Mutating a minibinder against an Arthrobacter HPt domain

The target was an HPt domain-containing protein from Arthrobacter, possibly represented here by a single domain.

Target sequence: MLPALDEAVFATLAQELRSYPEALQFLADFDSMLPGRISRIGAALECGEGEEMTTALLSLHASAAMAGACELQHSTADALTTIRCSGVPLGYAHQLVLQLTDQAQHFTSSYRAFRHEAL

Starting design: MSELIEELQEVVEKAKEKVVKDPDSLDEVEMLVVKKAVSIYKEFEEDDDDDDELEEFEKIIRKILVKFFVFLFKVKRERKK

Structure prediction before any mutation:
């Protein structure tokens, strides 16, 4: 089972930044941007713009990987593979947006619990 | 390895300069940097490098991207003031 927030990845992030407070700020910023990034993905898939679809997915994937948001990281990687290999099936945009939105809510809840314990 | 990393660092520095001068370009420069990082990763992987070298390359890319995203997040916070 993939964690919503991987604390080992967070530890790596804090080490890379040499700052626990900066790593927490990264998570806060990532969390605040999730609705916009998911909306961009949905819009790109609905329009069928191949480059924009890849771009929006890579943006969320990269930041999720850095933040330790493992569910979001894996789902965006799977989506990139799907659109490359199979294109965009009918109804896929709606299904993916629902999945990513649920995972974002799960990340937000996990992040808030983690932040509370850290503060 | 070092030439590809230098290419990514150059793209990052140009991206930082552009977003300072034109904050509305933030989404554009984010994409340029991420696409470049993916491109150099794929190029390095294609040269049949061993798995240990690929892991080290990925870690270097990650450090660069983390610092770049920290910069971008700071710009976004300043725009909202």
């Amino acid at each position: 089972m993939l964690p919503a927030l991987d604390e080992a990845v967070f530890a790596t992030l804090a080490q890379e930044l040499r700052s626990y407070p900066e790593a927490l700020q990264f998570l806060a910023d990532f969390d605040s941007m999730l609705p916009g990034r998911i909306s961009r993905i949905g819009a790109a898939l609905e329009c069928g713009e191949g480059e924009e679809m890849t771009t929006a997915l890579l943006s969320l994937h990269a930041s999720a990987a850095m933040a330790g948001a493992c569910e979001l990281q894996h789902s965006t990687a799977d989506a990139l593979t799907t659109i490359r290999c199979s294109g965009v099936p009918l109804g896929y945009a709606h299904q993916l947006v629902l999945q990513l939105t649920d995972q974002a809510q799960h990340f937000t809840s996990s992040y808030r619990a983690f932040r509370h314990e850290a503060l | 390895m070092s030439e590809l990393i230098e290419e990514l660092q150059e793209v990052v520095e140009k991206a930082k300069e552009k977003v300072v001068k034109d904050p509305d370009s933030l989404d554009e420069v984010e994409m340029l940097v991420v696409k470049k990082a993916v491109s150099i990763y794929k190029e390095f992987e294609e040269d049949d490098d061993d798995d240990d070298e690929l892991e080290e390359f990925e870690k270097i890319i990650r450090k660069i991207l983390v610092k770049f995203f920290v910069f971008l997040f700071k710009v976004k916070r300043e725009r909202k003031k």

The 81-residue binder lay against a helical face of the target. On its second helix, Met31, Val34 and Val38 covered target Thr55, Leu58 and Ser59, while Glu30 and Lys35 formed salt bridges with target Arg37 and Glu51. On its third, Leu65, Val66, Phe69, Val70 and Phe73 met a hydrophobic patch comprising target Leu13, Leu17, Phe26, Met33 and Met66, flanked by salt bridges from Arg62 to target Glu16 and Arg77 to target Asp29.

All structures and outcomes below came from computational predictions of the complex and its interface, not from measurements. Each design was made from, and compared with, the incumbent, the leading design at the time.

Design 1. p.Met31Ile+p.Arg62His+p.Leu65Phe was predicted to impair binding severely. Arg62 had paired with target Glu16 and hydrogen-bonded to the backbone of target Ala65 and Met66; the shorter, mostly neutral histidine lost these links but hydrogen-bonded to Glu16. Ile31 traded target Ser59 for Arg40, and Phe65 added target Ala62. The lost arginine bonds were a plausible cause, though not isolated.

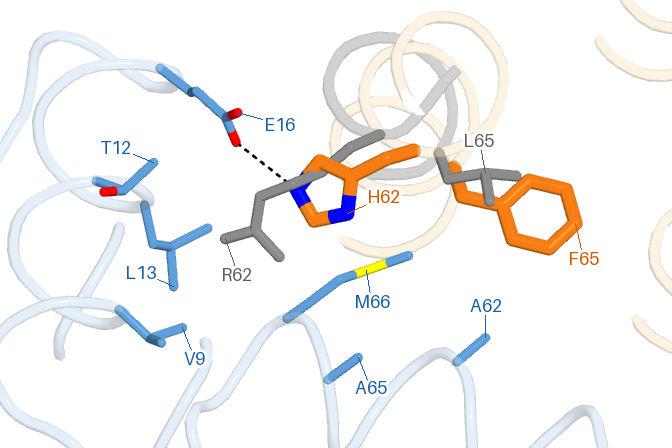
p.Arg62His and p.Leu65Phe near target Glu16, Ala62, Ala65 and Met66, with old side chains gray, new ones orange and target residues blue. Each close-up shows one of several predicted models, with close polar atoms joined by dashes; only those that persist from model to model count as bonds in the text.

Design 2. p.Arg62Val+p.Phe73Tyr came out far behind in the prediction. No reliable binding arrangement emerged, so there were no new contacts to read. Valine could not replace the salt bridge to target Glu16, and tyrosine brought a hydroxyl to a largely hydrophobic site; either might have contributed.

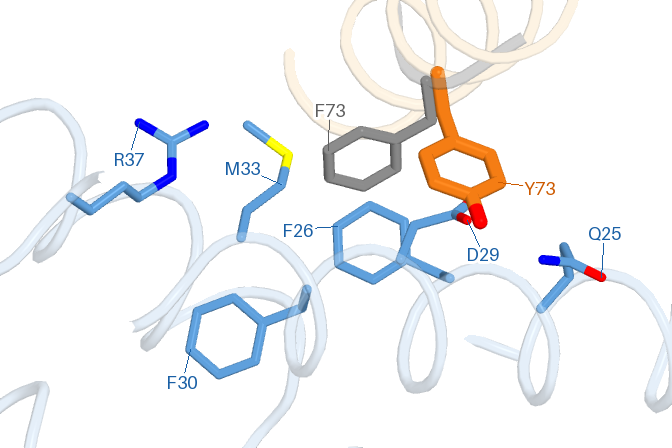
p.Phe73Tyr, laid onto the earlier design's pose, near target Phe26, Asp29, Met33 and Arg37.

Design 3. p.Arg62His+p.Lys63Glu+p.Phe69Met underperformed in silico. His62 retained only a hydrogen bond to target Glu16. Glu63 hardly reached that residue, which Lys63 had rested against, and put like charges near each other. Met69 kept target Phe26 and Met66 but lost Ser63, perhaps filling the site less fully than a ring.

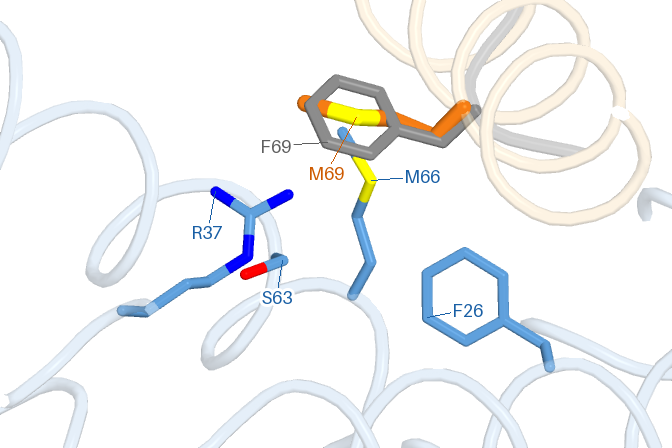
p.Phe69Met among target Phe26, Ser63 and Met66.

Design 4. p.Asp27Ile+p.Arg62Leu was a much poorer predicted binder. Ile27, on the second helix, leaned on target Arg40, which Asp27 had only grazed. Leu62, however, lost target Glu16 and merely brushed Met66, suggesting that hydrophobic bulk could not substitute for arginine's reach and charge.

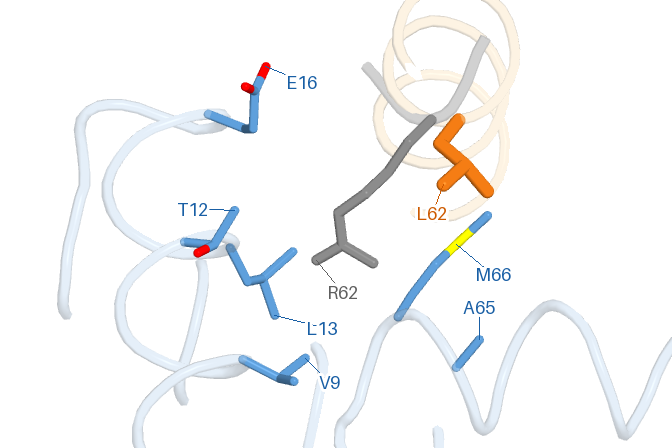
p.Arg62Leu near target Glu16, Ala65 and Met66.

Design 5. p.Phe73Tyr+p.Arg77Lys was predicted to be harmful. Tyr73 kept the phenylalanine's contacts and added a hydrogen bond to target Arg37. Lys77 preserved the salt bridge to target Asp29 but lost Gln25. That loss, or the cost of burying a hydroxyl, may have outweighed the new bond.

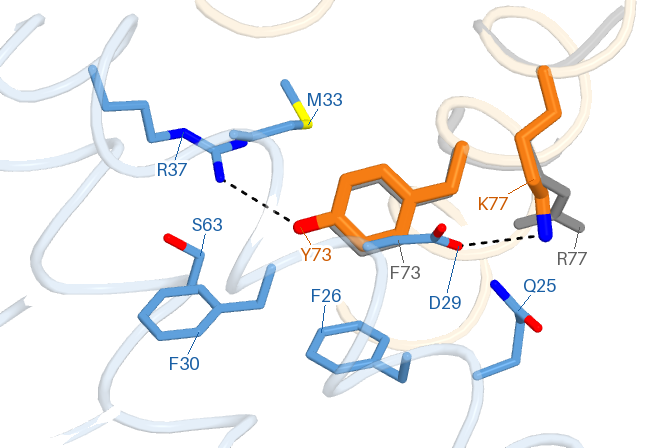
p.Phe73Tyr and p.Arg77Lys beside target Gln25, Phe26, Asp29, Met33 and Arg37.

Design 6. p.Val38Ala+p.Phe73Met was predicted to be harmless, finishing about level with the incumbent, which stayed. Ala38 still reached target Leu58, and Met73 covered target Phe26, Asp29 and Met33 as the ring had. Both positions apparently tolerated another nonpolar side chain.

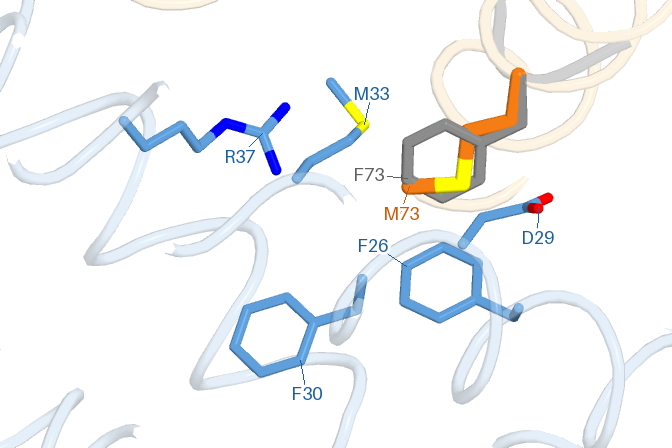
p.Phe73Met near target Phe26, Asp29 and Met33.

Design 7. p.Lys35Ile+p.Leu65Tyr underperformed badly in silico. Ile35 gave up the salt bridge to target Glu51 and made only glancing contact with Thr55. Tyr65 met target Met66, as leucine had. Elsewhere, Met31 lost target Ser59 and Phe73 gained target Phe30. Losing an ion pair without substantial packing in its place may have hurt, as may the bulkier tyrosine.

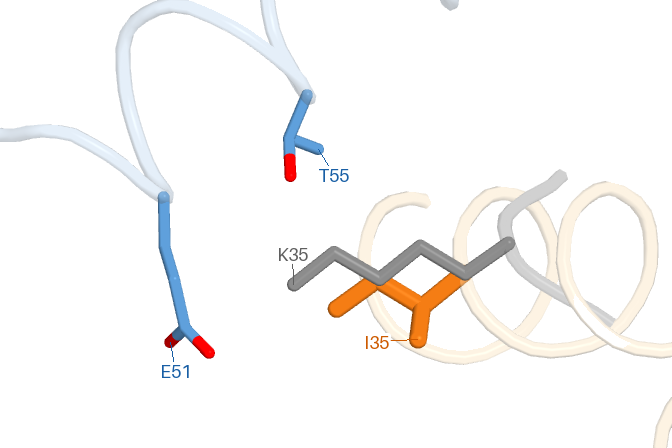
p.Lys35Ile near target Glu51 and Thr55.

Design 8. p.Asp27Gln+p.Met31Gly was predicted to improve binding greatly and became the incumbent, so both mutations were carried forward. Gln27 settled against target Arg40, while Gly31 gave up most of methionine's contact with target Thr55 and Ser59. Removing that bulk may have let the helix seat more comfortably, but the two effects were not separated.

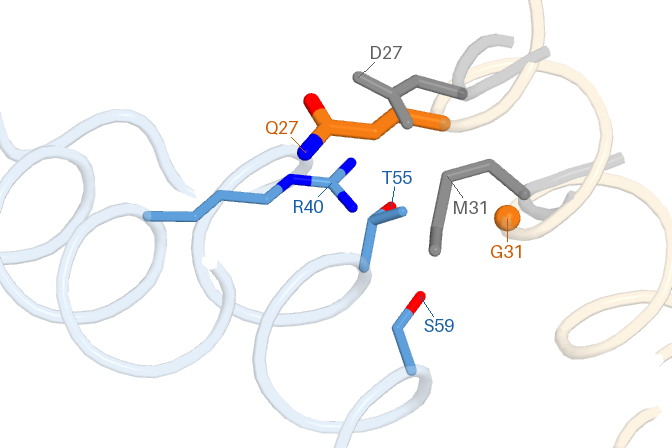
p.Met31Gly and p.Asp27Gln facing target Arg40, Thr55 and Ser59.

Design 9. p.Asp48Thr+p.Val66Leu came out behind in the prediction. Binder position 48, in a loop, made no lasting contact with the target before or after. Leu66 kept target Leu13, Leu17 and Met66 and added Glu16 and Phe26, and Phe69 gained target Ala62. However, Arg62 lost its bond to the target Ala65 backbone, and Val70 lost target Leu17. This mixed exchange did not clearly explain the decline.

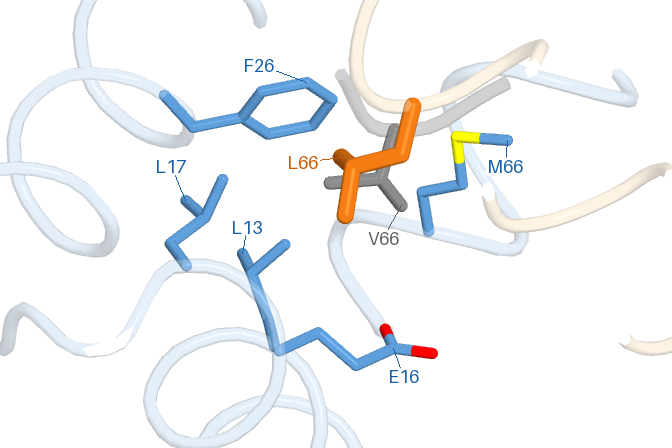
p.Val66Leu among target Leu13, Glu16, Leu17, Phe26 and Met66.

Design 10. p.Arg62Asp+p.Val70Leu was predicted to be very harmful, and the binder could not be placed with confidence. Aspartate would put a negative charge where arginine had paired with target Glu16, making repulsion a likely factor. The effect of enlarging Val70, which had touched target Leu17 and Phe26, remained unknown.

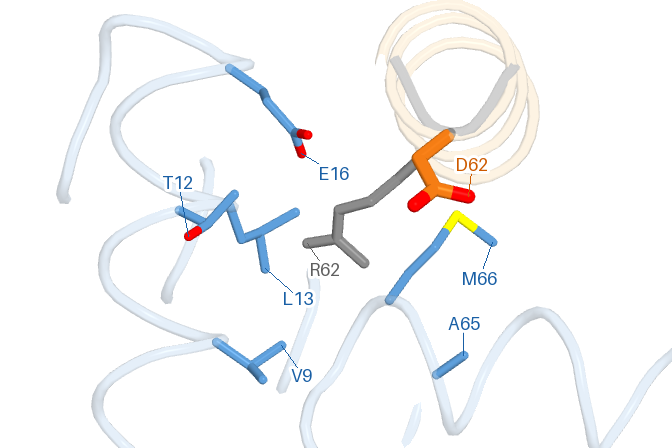
p.Arg62Asp, superimposed on the earlier design's pose, near target Glu16, Ala65 and Met66.

Design 11. p.Glu58Phe+p.Arg62His was a far poorer predicted binder. His62 touched target Met66 and hydrogen-bonded to Glu16, but lacked arginine's salt bridge and backbone bond. Glu30 gained a salt bridge to target Arg40, while Val34 lost target Ala62. Since binder position 58, on the third helix, stayed clear of the target, the loss of arginine was the likelier cause.

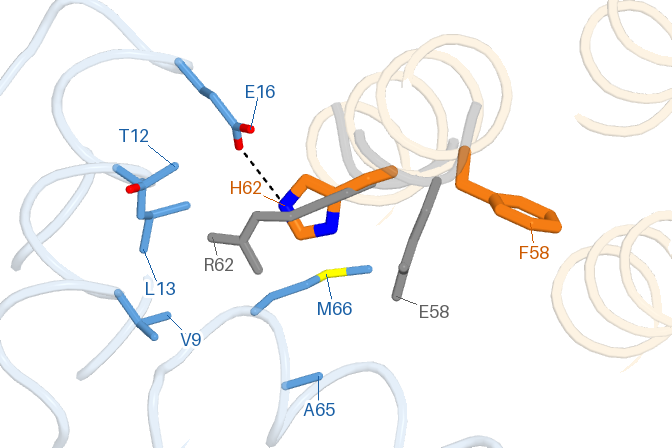
p.Arg62His and p.Glu58Phe, shown with target Glu16, Ala65 and Met66.

Design 12. p.Arg62Val+p.Val70Asp+p.Phe73Asn was predicted to impair binding heavily, yielding no trustworthy model of the complex. Besides removing the arginine, it put charged and polar groups where nonpolar ones had covered target Leu17, Phe26 and Met33, probably making that patch costly to bury.

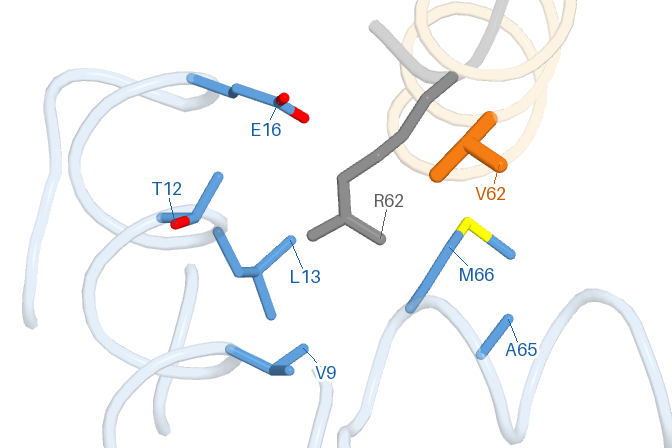
p.Arg62Val near target Glu16, Ala65 and Met66.

Design 13. p.Gln27Asp+p.Glu58Asn+p.Val66Leu fell far behind in the prediction. The restored Asp27 replaced glutamine's packing against target Arg40 with a backbone hydrogen bond, and Asn58 remained off the interface. Leu66 came with the same exchanges as in design 9, and Val34 also lost target Ala62. The steeper decline hinted that Gln27 mattered, without isolating it.

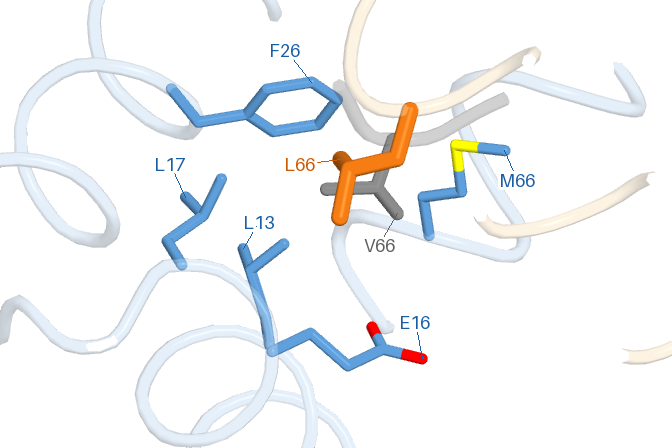
p.Val66Leu beside target Leu13, Leu17, Phe26 and Met66.

Design 14. p.Glu17Lys+p.Val66Leu+p.Lys67Pro strongly underperformed in silico. Binder position 17, on the first helix, stayed away from the target. Leu66 again added target Glu16 and Phe26 as Val70 lost target Leu17. Pro67 dropped only a faint contact with target Glu16, but proline cannot donate a backbone hydrogen bond and may have destabilized the third helix.

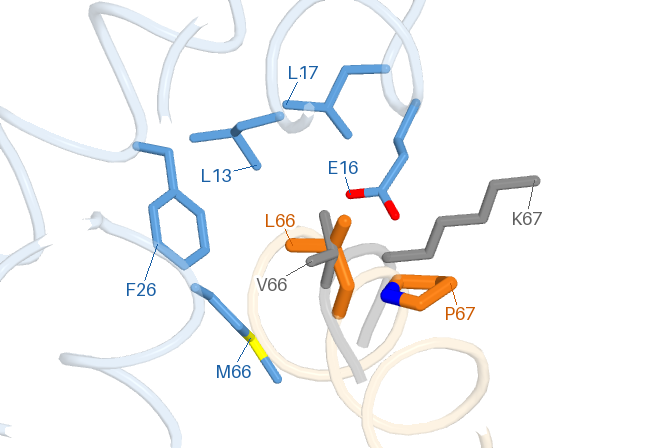
p.Val66Leu and p.Lys67Pro near target Leu13, Glu16, Leu17 and Phe26.

Design 15. p.Lys63Ile+p.Leu65Ile+p.Val66Ile was a poorer predicted binder. Ile63 lost lysine's marginal contact with target Glu16, Ile65 kept target Met66, and Ile66 added target Glu16. Despite gains at Gln27 and Phe69, Val70 lost target Leu17 and Phe26, and Arg62 its backbone bond to target Ala65. Clustered beta-branched side chains may have shifted the helix.

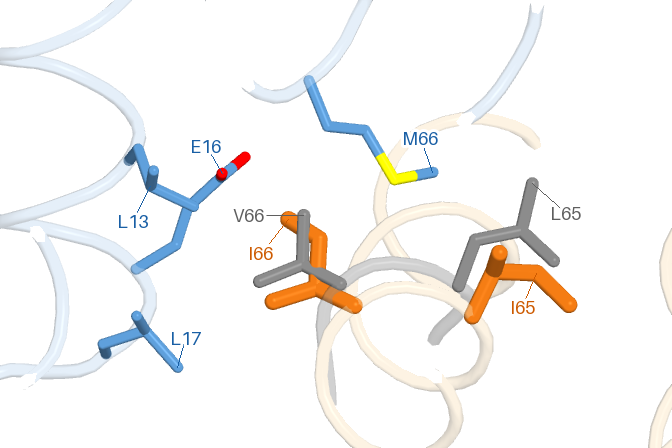
p.Val66Ile and p.Leu65Ile by target Leu13, Glu16, Leu17 and Met66.

Design 16. p.Leu65Val+p.Val70Trp left predicted binding essentially unchanged and was not kept. Val65 still met target Met66. Trp70 retained target Leu17 and Phe26 and extended to Glu22, while Val66 gained target Glu16. There seemed to be room for a large ring, though the extra contact brought no net benefit.

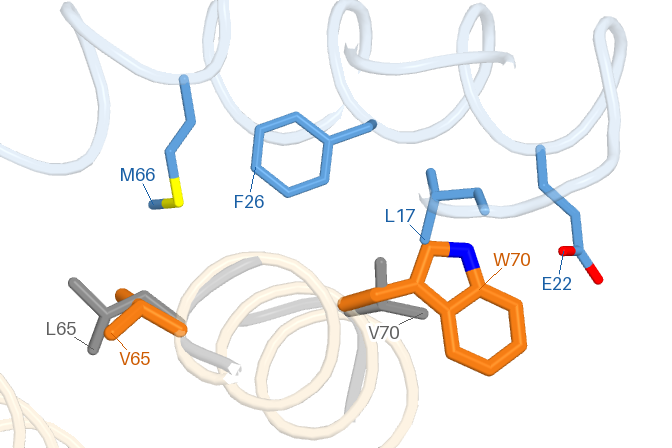
p.Val70Trp and p.Leu65Val near target Leu17, Glu22, Phe26 and Met66.

Design 17. p.Lys35Leu+p.Val66Leu+p.Lys76Asp outperformed the incumbent in silico and replaced it. Leu35 gave up the salt bridge to target Glu51 but, unlike isoleucine in design 7, lay against Thr55 and Leu58, and Gly31 gained a backbone hydrogen bond to target Ser59. Asp76 kept lysine's contact with target Met33. Leu66 came with the exchanges seen in design 9, and Leu65 lost target Met66. Because earlier Leu66 designs had all fallen behind, the gain may have come from Leu35, Asp76 or the combination.

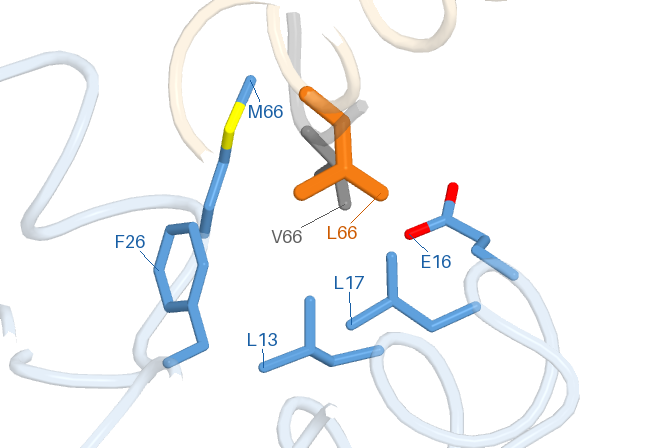
p.Val66Leu against target Leu13, Glu16, Leu17, Phe26 and Met66.

Design 17 was the best overall, a far better predicted binder than the start, with a confidently modelled interface. It carried p.Asp27Gln+p.Met31Gly+p.Lys35Leu+p.Val66Leu+p.Lys76Asp.

Final design: MSELIEELQEVVEKAKEKVVKDPDSLQEVEGLVVLKAVSIYKEFEEDDDDDDELEEFEKIIRKILLKFFVFLFKVDRERKK

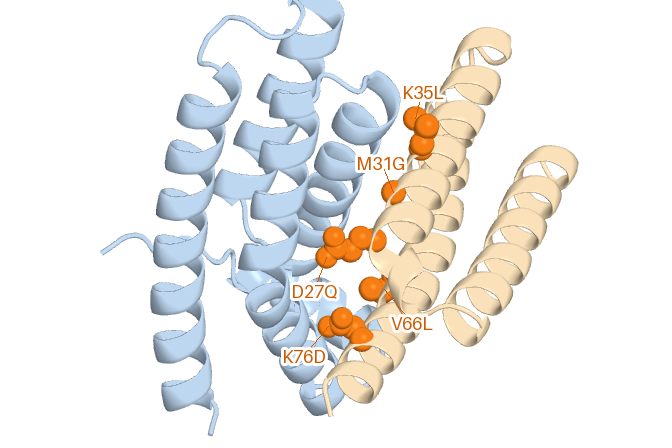
The whole final complex, with the target pale blue, the binder pale orange and side chains differing from the start as orange spheres.

Against this target, the predictions favored a hydrophobic third-helix face flanked by arginines. Arg62, paired with target Glu16, had the strongest support: every design replacing it fell behind, although always alongside other mutations. Arg77 held the other end at target Asp29. Between them, the models favored valine or, in the right company, leucine at binder position 66, phenylalanine at 69, and nonpolar residues at 70 and 73, covering target Leu13, Leu17, Phe26, Met33 and Met66. Tryptophan at 70 and methionine at 73 were tolerated.

On the second helix, the predictions favored Gln27 against target Arg40 together with glycine at 31, and leucine at 35 joining Val34 and Val38 around target Leu58. Glu30, paired with target Arg37, was never varied. They argued against shorter or acidic residues at binder position 62, polar groups at 70 and 73, proline within the third helix, and assuming that added contact alone would improve a design.